A binder at this site faces a mixed surface: exposed strands bearing greasy side chains, interspersed with polar groups that need new partners once water is displaced. The target was a MoaD/ThiS family protein from a Nitrospinota bacterium, and the binder was a 125-residue nanobody. Every structure and binding outcome here was computed, and none was measured.

Target sequence: MRIILLPKGEEQEFSGRRRVAEVLKALDILPETVLVVKDNTLVTADEMVEADAVLRIIPVISGGHSGEMYQVS

Starting nanobody: QVQLQESGGGLVQPGGSLRLSCAASGFNVSTYAMGWFRQAPGKEREFVAASIDKYNVINYADSVKGRFTISTDNAKNTVYLQMNSLNSGDTAVYYCAATRPSRVRGYRESEFDYWGQGTQVTVSS

Predicted starting complex, target first:
């Protein structure tokens, strides 16, 4: 399977059918920090994906004070 | 402040069509996860459709695939649900919902922070 890491578009390859959670773990990505998208459809960490799948991994939480949460209180 | 206002519900015959609208304020619909849920009498609220326009992400419940279409009009900050080939199983109160993409895991009801008041859709013979 091909993994596309957005926004840079860097590609990684994984062999065989895998669970999304396994792919994220191998990439050292916390599931809660990204959206995983297959064929323009959101997939969850528990789902199995086929060996020929193409996944887009989209960051939705950035580190530090510039993340989605920047409330003063 | 975030507000969601649904409209377009009503009474329709089986096989008919309706288009629901969700006018949003306080955020940009293109950058949020926008969803439609429905609740029939005596049932739990269930997922119908969702989109994240910025990322070109669209999901449908299996029960509505091929019949319903979610879309956005960014100029009007409005999300639509086009419902075709309606049947009695589609009778429900339909809710527009919104949340930040970072909150989304699988489009569960609990992931959505903002809700409209609902609009009734009734399919009767």
């Amino acid at each position: 399977m091909r993994i596309i890491l957005l926004p840079k578009g860097e590609e990684q390859e994984f062999s065989g059918r895998r669970r999304v959670a396994e792919v994220l773990k191998a990439l050292d990505i916390l599931p809660e920090t990204v959206l995983v998208v297959k064929d323009n459809t959101l997939v969850t960490a528990d789902e199995m994906v086929e060996a020929d799948a193409v996944l887009r991994i989209i960051p939705v939480i950035s580190g530090g004070h510039s993340g989605e949460m920047y409330q003063v209180s | 402040q975030v507000q969601l206002q649904e409209s377009g519900g009503g009474l329709v015959q089986p096989g008919g069509s309706l288009r629901l609208s969700c006018a949003a304020s306080g955020f940009n619909v293109s950058t949020y996860a926008m969803g439609w849920f429905r609740q029939a009498p005596g049932k739990e609220r269930e997922f119908v459709a969702a989109s994240i326009d910025k990322y070109n992400v669209i999901n449908y419940a299996d029960s509505v695939k091929g019949r319903f279409t979610i879309s956005t009009d960014n100029a009007k900050n409005t999300v639509y649900l086009q419902m075709n080939s309606l049947n009695s199983g589609d009778t429900a109160v339909y809710y527009c919902a919104a949340t930040r993409p970072s909150r989304v895991r699988g489009y569960r009801e609990s992931e959505f922070d903002y809700w409209g008041q609902g609009t009734q859709v009734t399919v009767s013979s």

Numbering is sequential along each chain, not by an antibody scheme.

## Step 1: position 28

Mutating asparagine 28 to threonine neither raised nor lowered predicted affinity relative to the start. Neither residue at this CDR1 position kept contact with the target, and Asn28 stayed.

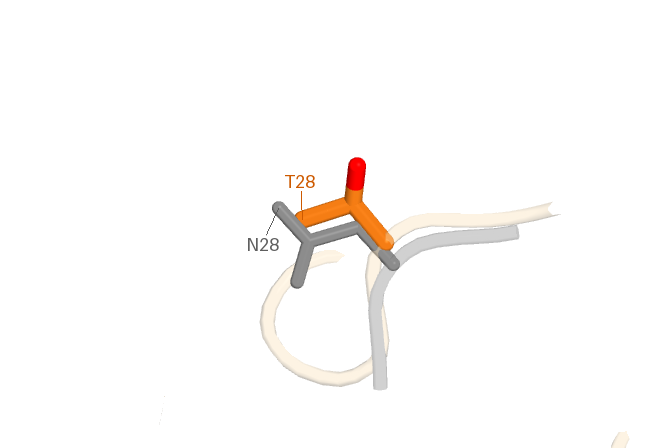
Asparagine 28 (old side chain, gray) to threonine (new, orange), with no target residue (blue in other close-ups) near enough to draw. Each close-up shows one of several predicted models, with close polar atoms joined by dashes; only those that persist from model to model count as bonds in the text.

## Step 2: position 107

Mutating tyrosine 107 to tryptophan placed the design above the start in predicted binding. Both CDR3 rings rested against target Leu42, while binder Val57, Ser102 and Val104 lost some packing. The contacts did not explain the gain, though a less polar ring may suit leucine. Trp107 was carried forward.

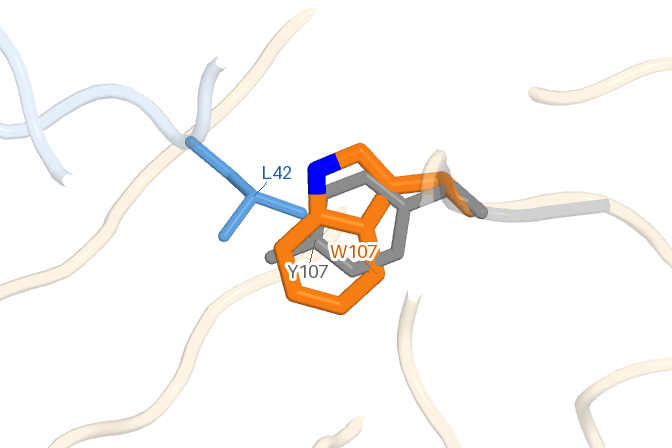
Tyrosine 107 to tryptophan, beside target Leu42.

## Step 3: positions 58 and 106

The predicted outcome of isoleucine 58 to threonine with glycine 106 to alanine was an improvement. In CDR2, Thr58 kept the backbone-to-backbone hydrogen bond with target Asn40, and its backbone gained another to target Thr41. In CDR3, Gly106 had grazed target Leu42 and Thr44, whereas alanine grazed only Thr44. Binder Pro101 lost contact with target Val60. Both mutations were kept, and neither could be credited alone.

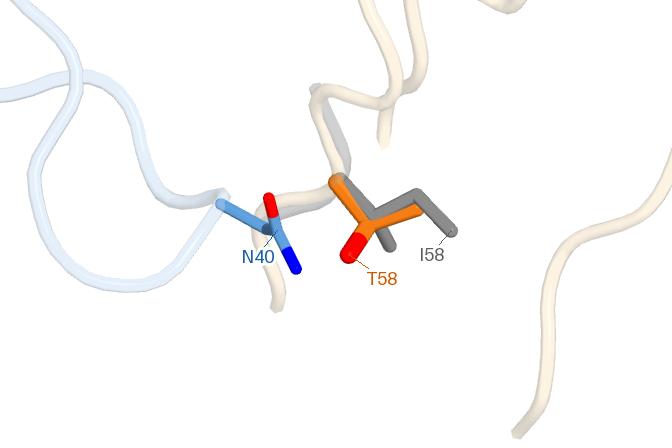
Isoleucine 58 to threonine, beside target Asn40.

## Step 4: position 55

Mutating tyrosine 55 to aspartate severely undermined the modelled interaction. This CDR2 tyrosine had lain against target Leu35 and Ile58, its backbone hydrogen-bonded to target Arg56. The variant could not be placed reliably, probably because a short, charged side chain suits that greasy patch poorly.

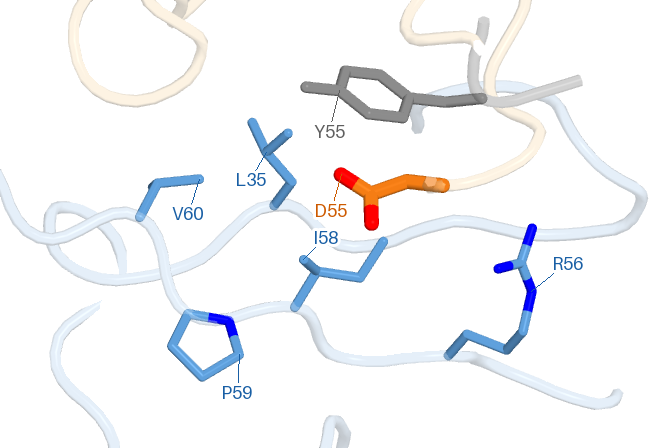
Tyrosine 55 to aspartate, near target Leu35, Arg56 and Ile58.

## Step 5: positions 58 and 102

Following threonine 58 to arginine and serine 102 to arginine, the nanobody was expected to bind less tightly than the best design so far. Arg58 preserved the backbone bonds, but in CDR3 Arg102 touched only target Val60, where serine also reached Ile61. Binder Asn56 lost its backbone bond to target Arg56. Either mutation could have been responsible, and both were dropped.

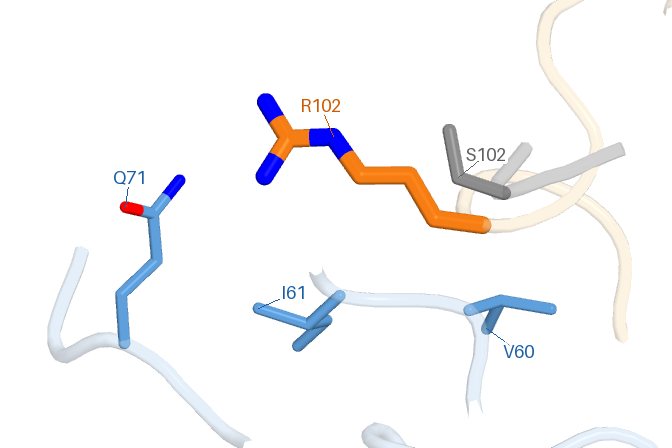
Serine 102 to arginine, near target Val60, Ile61 and Gln71.

## Step 6: position 58

For threonine 58 to tyrosine, the computed binding outcome was a loss. The backbone bonds to target Asn40 and Thr41 survived, and binder Val57 regained contact with target Leu42, so the contacts left the decline unexplained. Thr58 stayed.

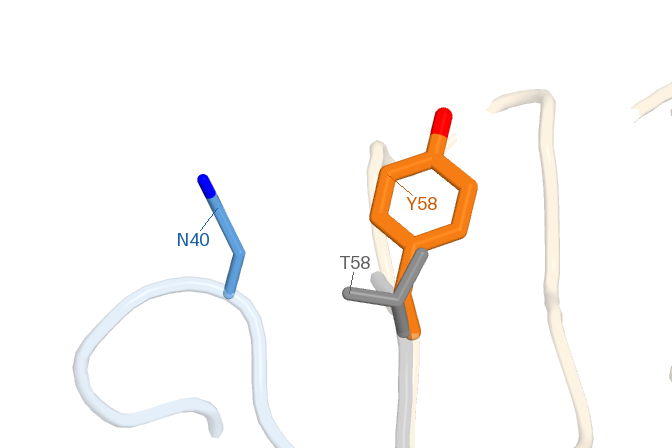
Threonine 58 to tyrosine, beside target Asn40.

## Step 7: position 59

Mutating asparagine 59 to tryptophan sharply lowered predicted affinity. This CDR2 asparagine had nestled against target Thr41 and Leu42 and hydrogen-bonded to the Leu42 backbone. Tryptophan gave no dependable binding geometry, suggesting that its bulky ring could not replace the small amide.

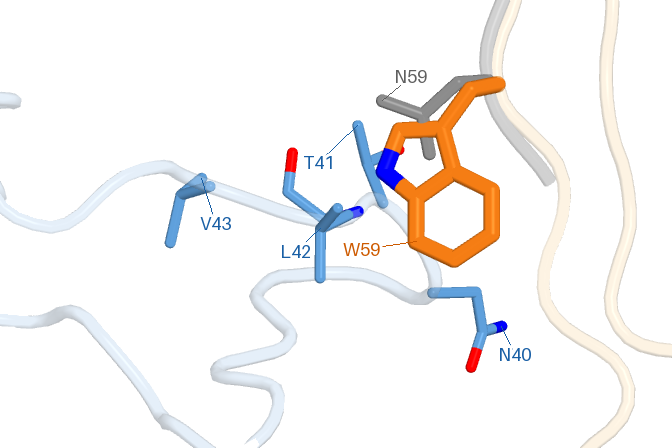
Asparagine 59 to tryptophan, overlaid on the earlier pose near target Thr41 and Leu42.

## Step 8: position 55

Mutating tyrosine 55 to serine put predicted binding far below that of the best design so far. The nanobody's placement became uncertain. Since serine is uncharged, losing the ring's cover of target Leu35 and Ile58 was probably damaging in itself.

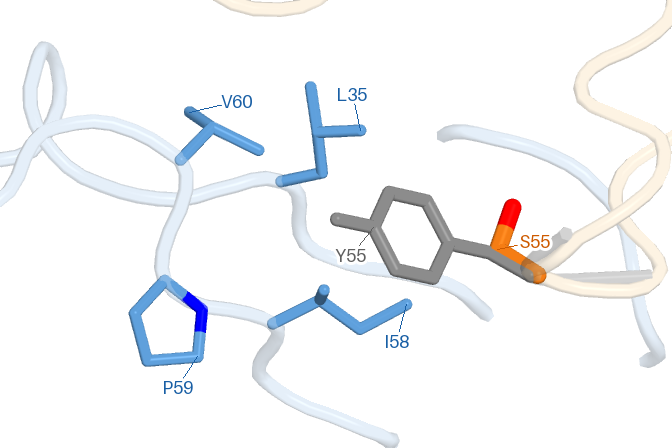
Tyrosine 55 to serine, overlaid on the earlier pose near target Leu35 and Ile58.

## Step 9: position 59

The outcome of asparagine 59 to leucine was a large loss in modelled engagement. No trustworthy complex emerged. Leucine is close to asparagine in size, but its side chain cannot hydrogen-bond to the backbone of target Leu42, which suggested that the amide's chemistry mattered.

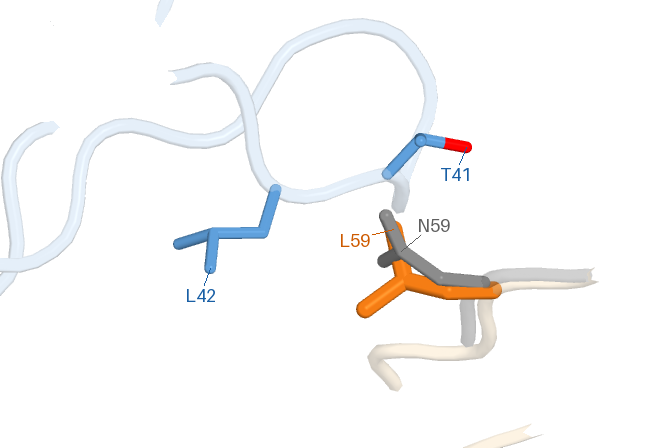
Asparagine 59 to leucine, overlaid on the earlier pose near target Thr41 and Leu42.

## Step 10: position 55

Mutating tyrosine 55 to glutamate weakened the predicted interaction. Glutamate kept the backbone bond to target Arg56 and contact with target Ile58, but lost Leu35. Its longer carbon chain may explain why it cost less than aspartate or serine. Tyr55 stayed.

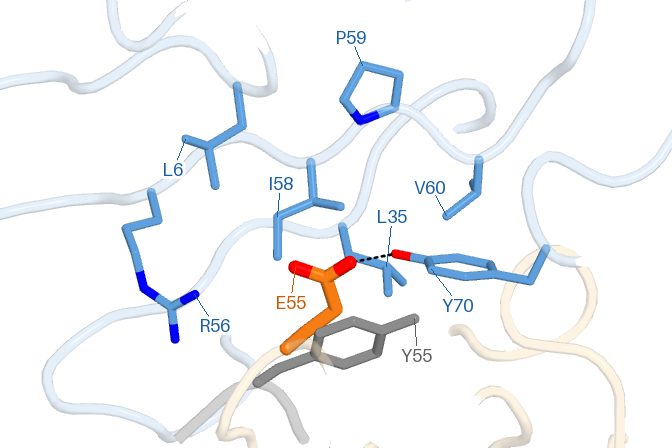
Tyrosine 55 to glutamate, near target Leu35, Arg56 and Ile58.

## Step 11: position 56

Following asparagine 56 to arginine, the nanobody was expected to bind about as tightly as before. Both CDR2 residues bonded to target Arg56 through their own backbone, which plausibly made the side chain unimportant. Asn56 was retained.

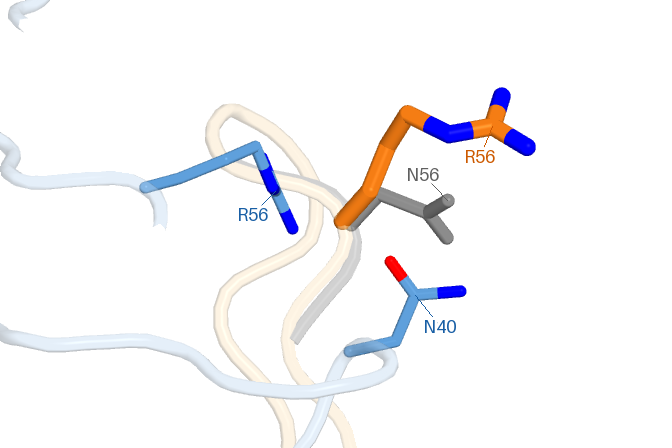
Binder asparagine 56 to arginine, near target Asn40 and Arg56.

## Step 12: position 52

For isoleucine 52 to valine, the computed outcome against the best design so far was a heavy loss. This CDR2 isoleucine had only brushed target Leu35. Valine made no lasting contact, while binder Pro101 regained target Val60. Such small changes did not account for so large an effect, though Ile52 may help shape its loop.

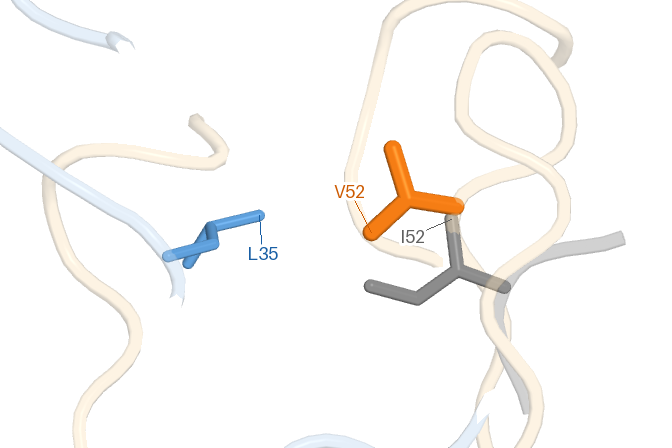
Isoleucine 52 to valine, beside target Leu35.

## Step 13: position 57

Mutating valine 57 to arginine greatly lowered predicted affinity. This CDR2 valine had sat against target Val37, and the variant found no convincing placement. A long, charged side chain probably fitted badly in that nonpolar spot.

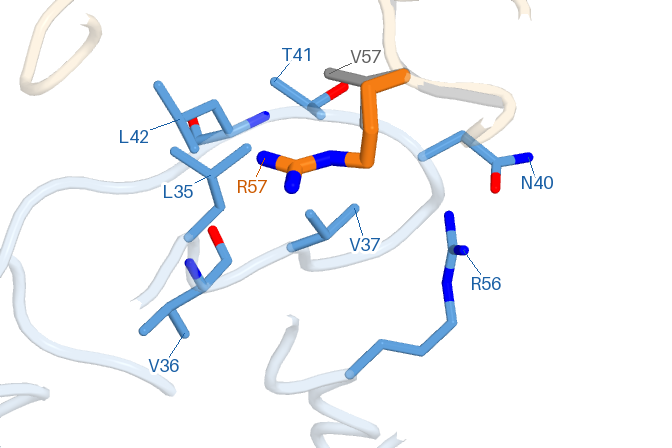
Valine 57 to arginine, overlaid on the earlier pose near target Leu35, Val37 and Leu42.

## Step 14: position 107

Mutating tryptophan 107 to phenylalanine lifted predicted binding above that of the best design so far, which dated from step 3. Contact with target Leu42 persisted, while binder Val57 regained Leu42 and binder Val104 regained target Leu35. A compact ring without tyrosine's hydroxyl may suit leucine while leaving its neighbours room. Phe107 was carried forward.

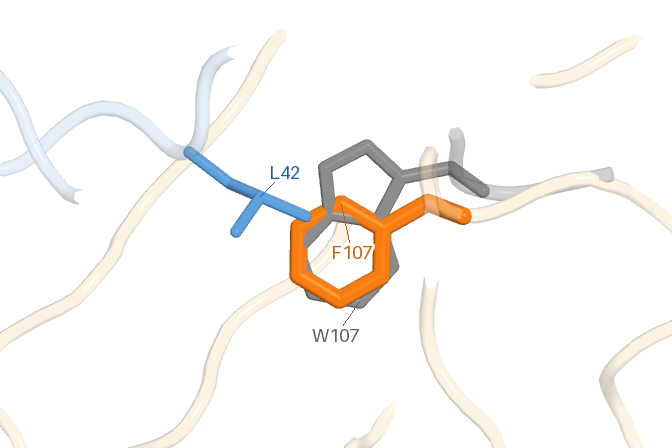
Tryptophan 107 to phenylalanine beside target Leu42, with the old binder overlaid on the new pose.

## Step 15: position 100

Mutating arginine 100 to lysine brought essentially no change in modelled engagement. The CDR3 arginine had leaned on target Glu68, whereas lysine had no stable partner, so that contact seemed dispensable. Arg100 stayed.

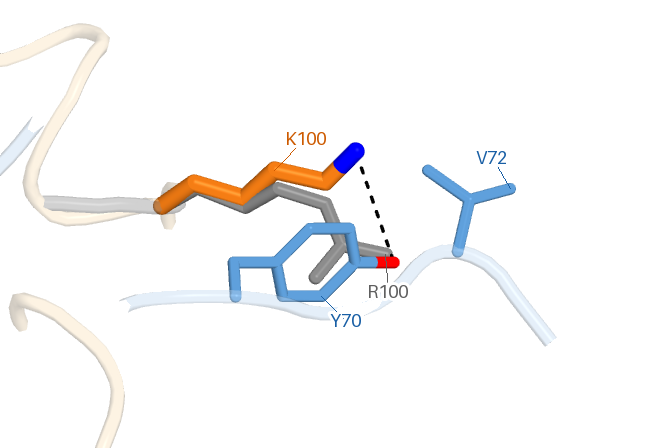
Arginine 100 to lysine near target Tyr70 and Val72, with the old binder overlaid on the new pose.

## Step 16: positions 59 and 100

Together, asparagine 59 to aspartate and arginine 100 to glycine badly undermined the predicted interaction. Asp59 only skimmed target Thr41 and lost both packing and hydrogen bonding with Leu42, while Gly100 lost target Glu68. The nanobody shifted, its Asn56 releasing target Arg56 and its Val104 moving from target Leu35 to Leu42. Loss of the amide was a plausible cause, but was not isolated. Neither mutation was kept.

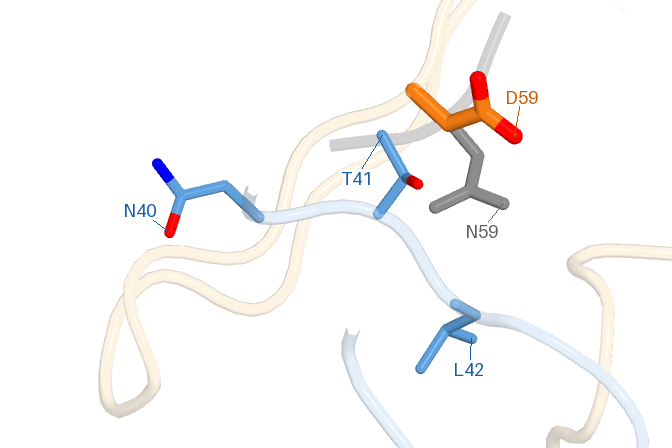
Asparagine 59 to aspartate, near target Asn40, Thr41 and Leu42.

## Step 17: position 102

Following serine 102 to alanine, the nanobody was expected to bind about as tightly as the best design so far. Both residues touched target Val60, suggesting that the hydroxyl added little. Ser102 stayed.

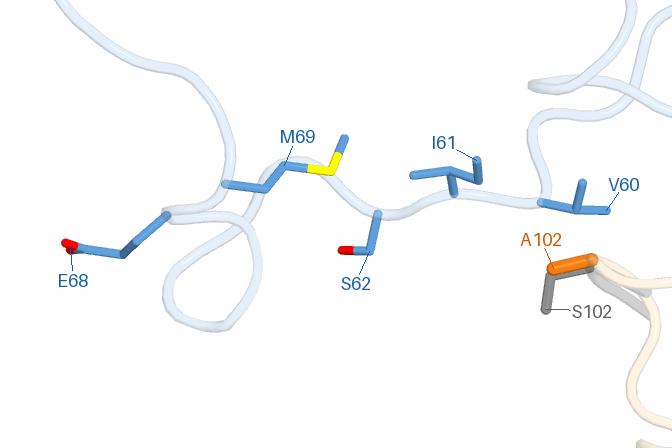
Serine 102 to alanine, near target Val60, Ile61 and Ser62.

## The design and its target

The best design overall came from step 14, and its predicted binding was far better than that of the start, with a confidently modelled interface. It carried isoleucine 58 to threonine, glycine 106 to alanine and tyrosine 107 to phenylalanine.

Final nanobody: QVQLQESGGGLVQPGGSLRLSCAASGFNVSTYAMGWFRQAPGKEREFVAASIDKYNVTNYADSVKGRFTISTDNAKNTVYLQMNSLNSGDTAVYYCAATRPSRVRAFRESEFDYWGQGTQVTVSS

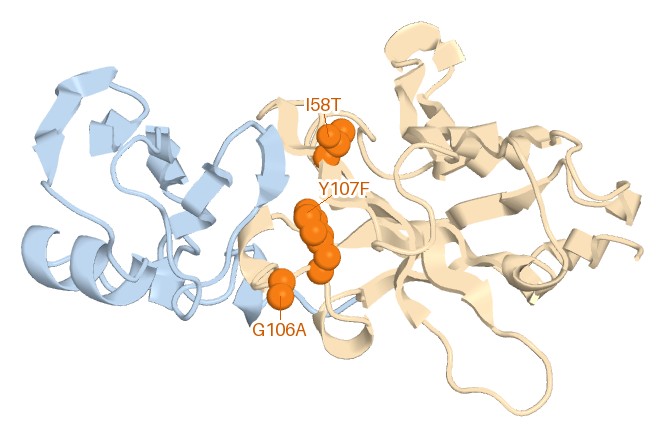
The final complex, with the target pale blue, the binder pale orange and side chains that differ from the start as orange spheres.

The predictions favored a binder anchored by CDR2 on the target's strands: aromatic Tyr55 over target Leu35 and Ile58, small nonpolar Val57 against target Val37 and Leu42, and the Asn59 amide bonded to the Leu42 backbone. They also preferred isoleucine to valine at binder position 52, and threonine to tyrosine at 58, where the backbone paired with target Asn40. In CDR3, phenylalanine at 107 was the best ring tried against target Leu42.

Binder positions 28, 56, 100 and 102 tolerated the single mutations tried. The predictions argued against small or acidic residues at 55, a long charged side chain at 57, and giving up the amide at 59.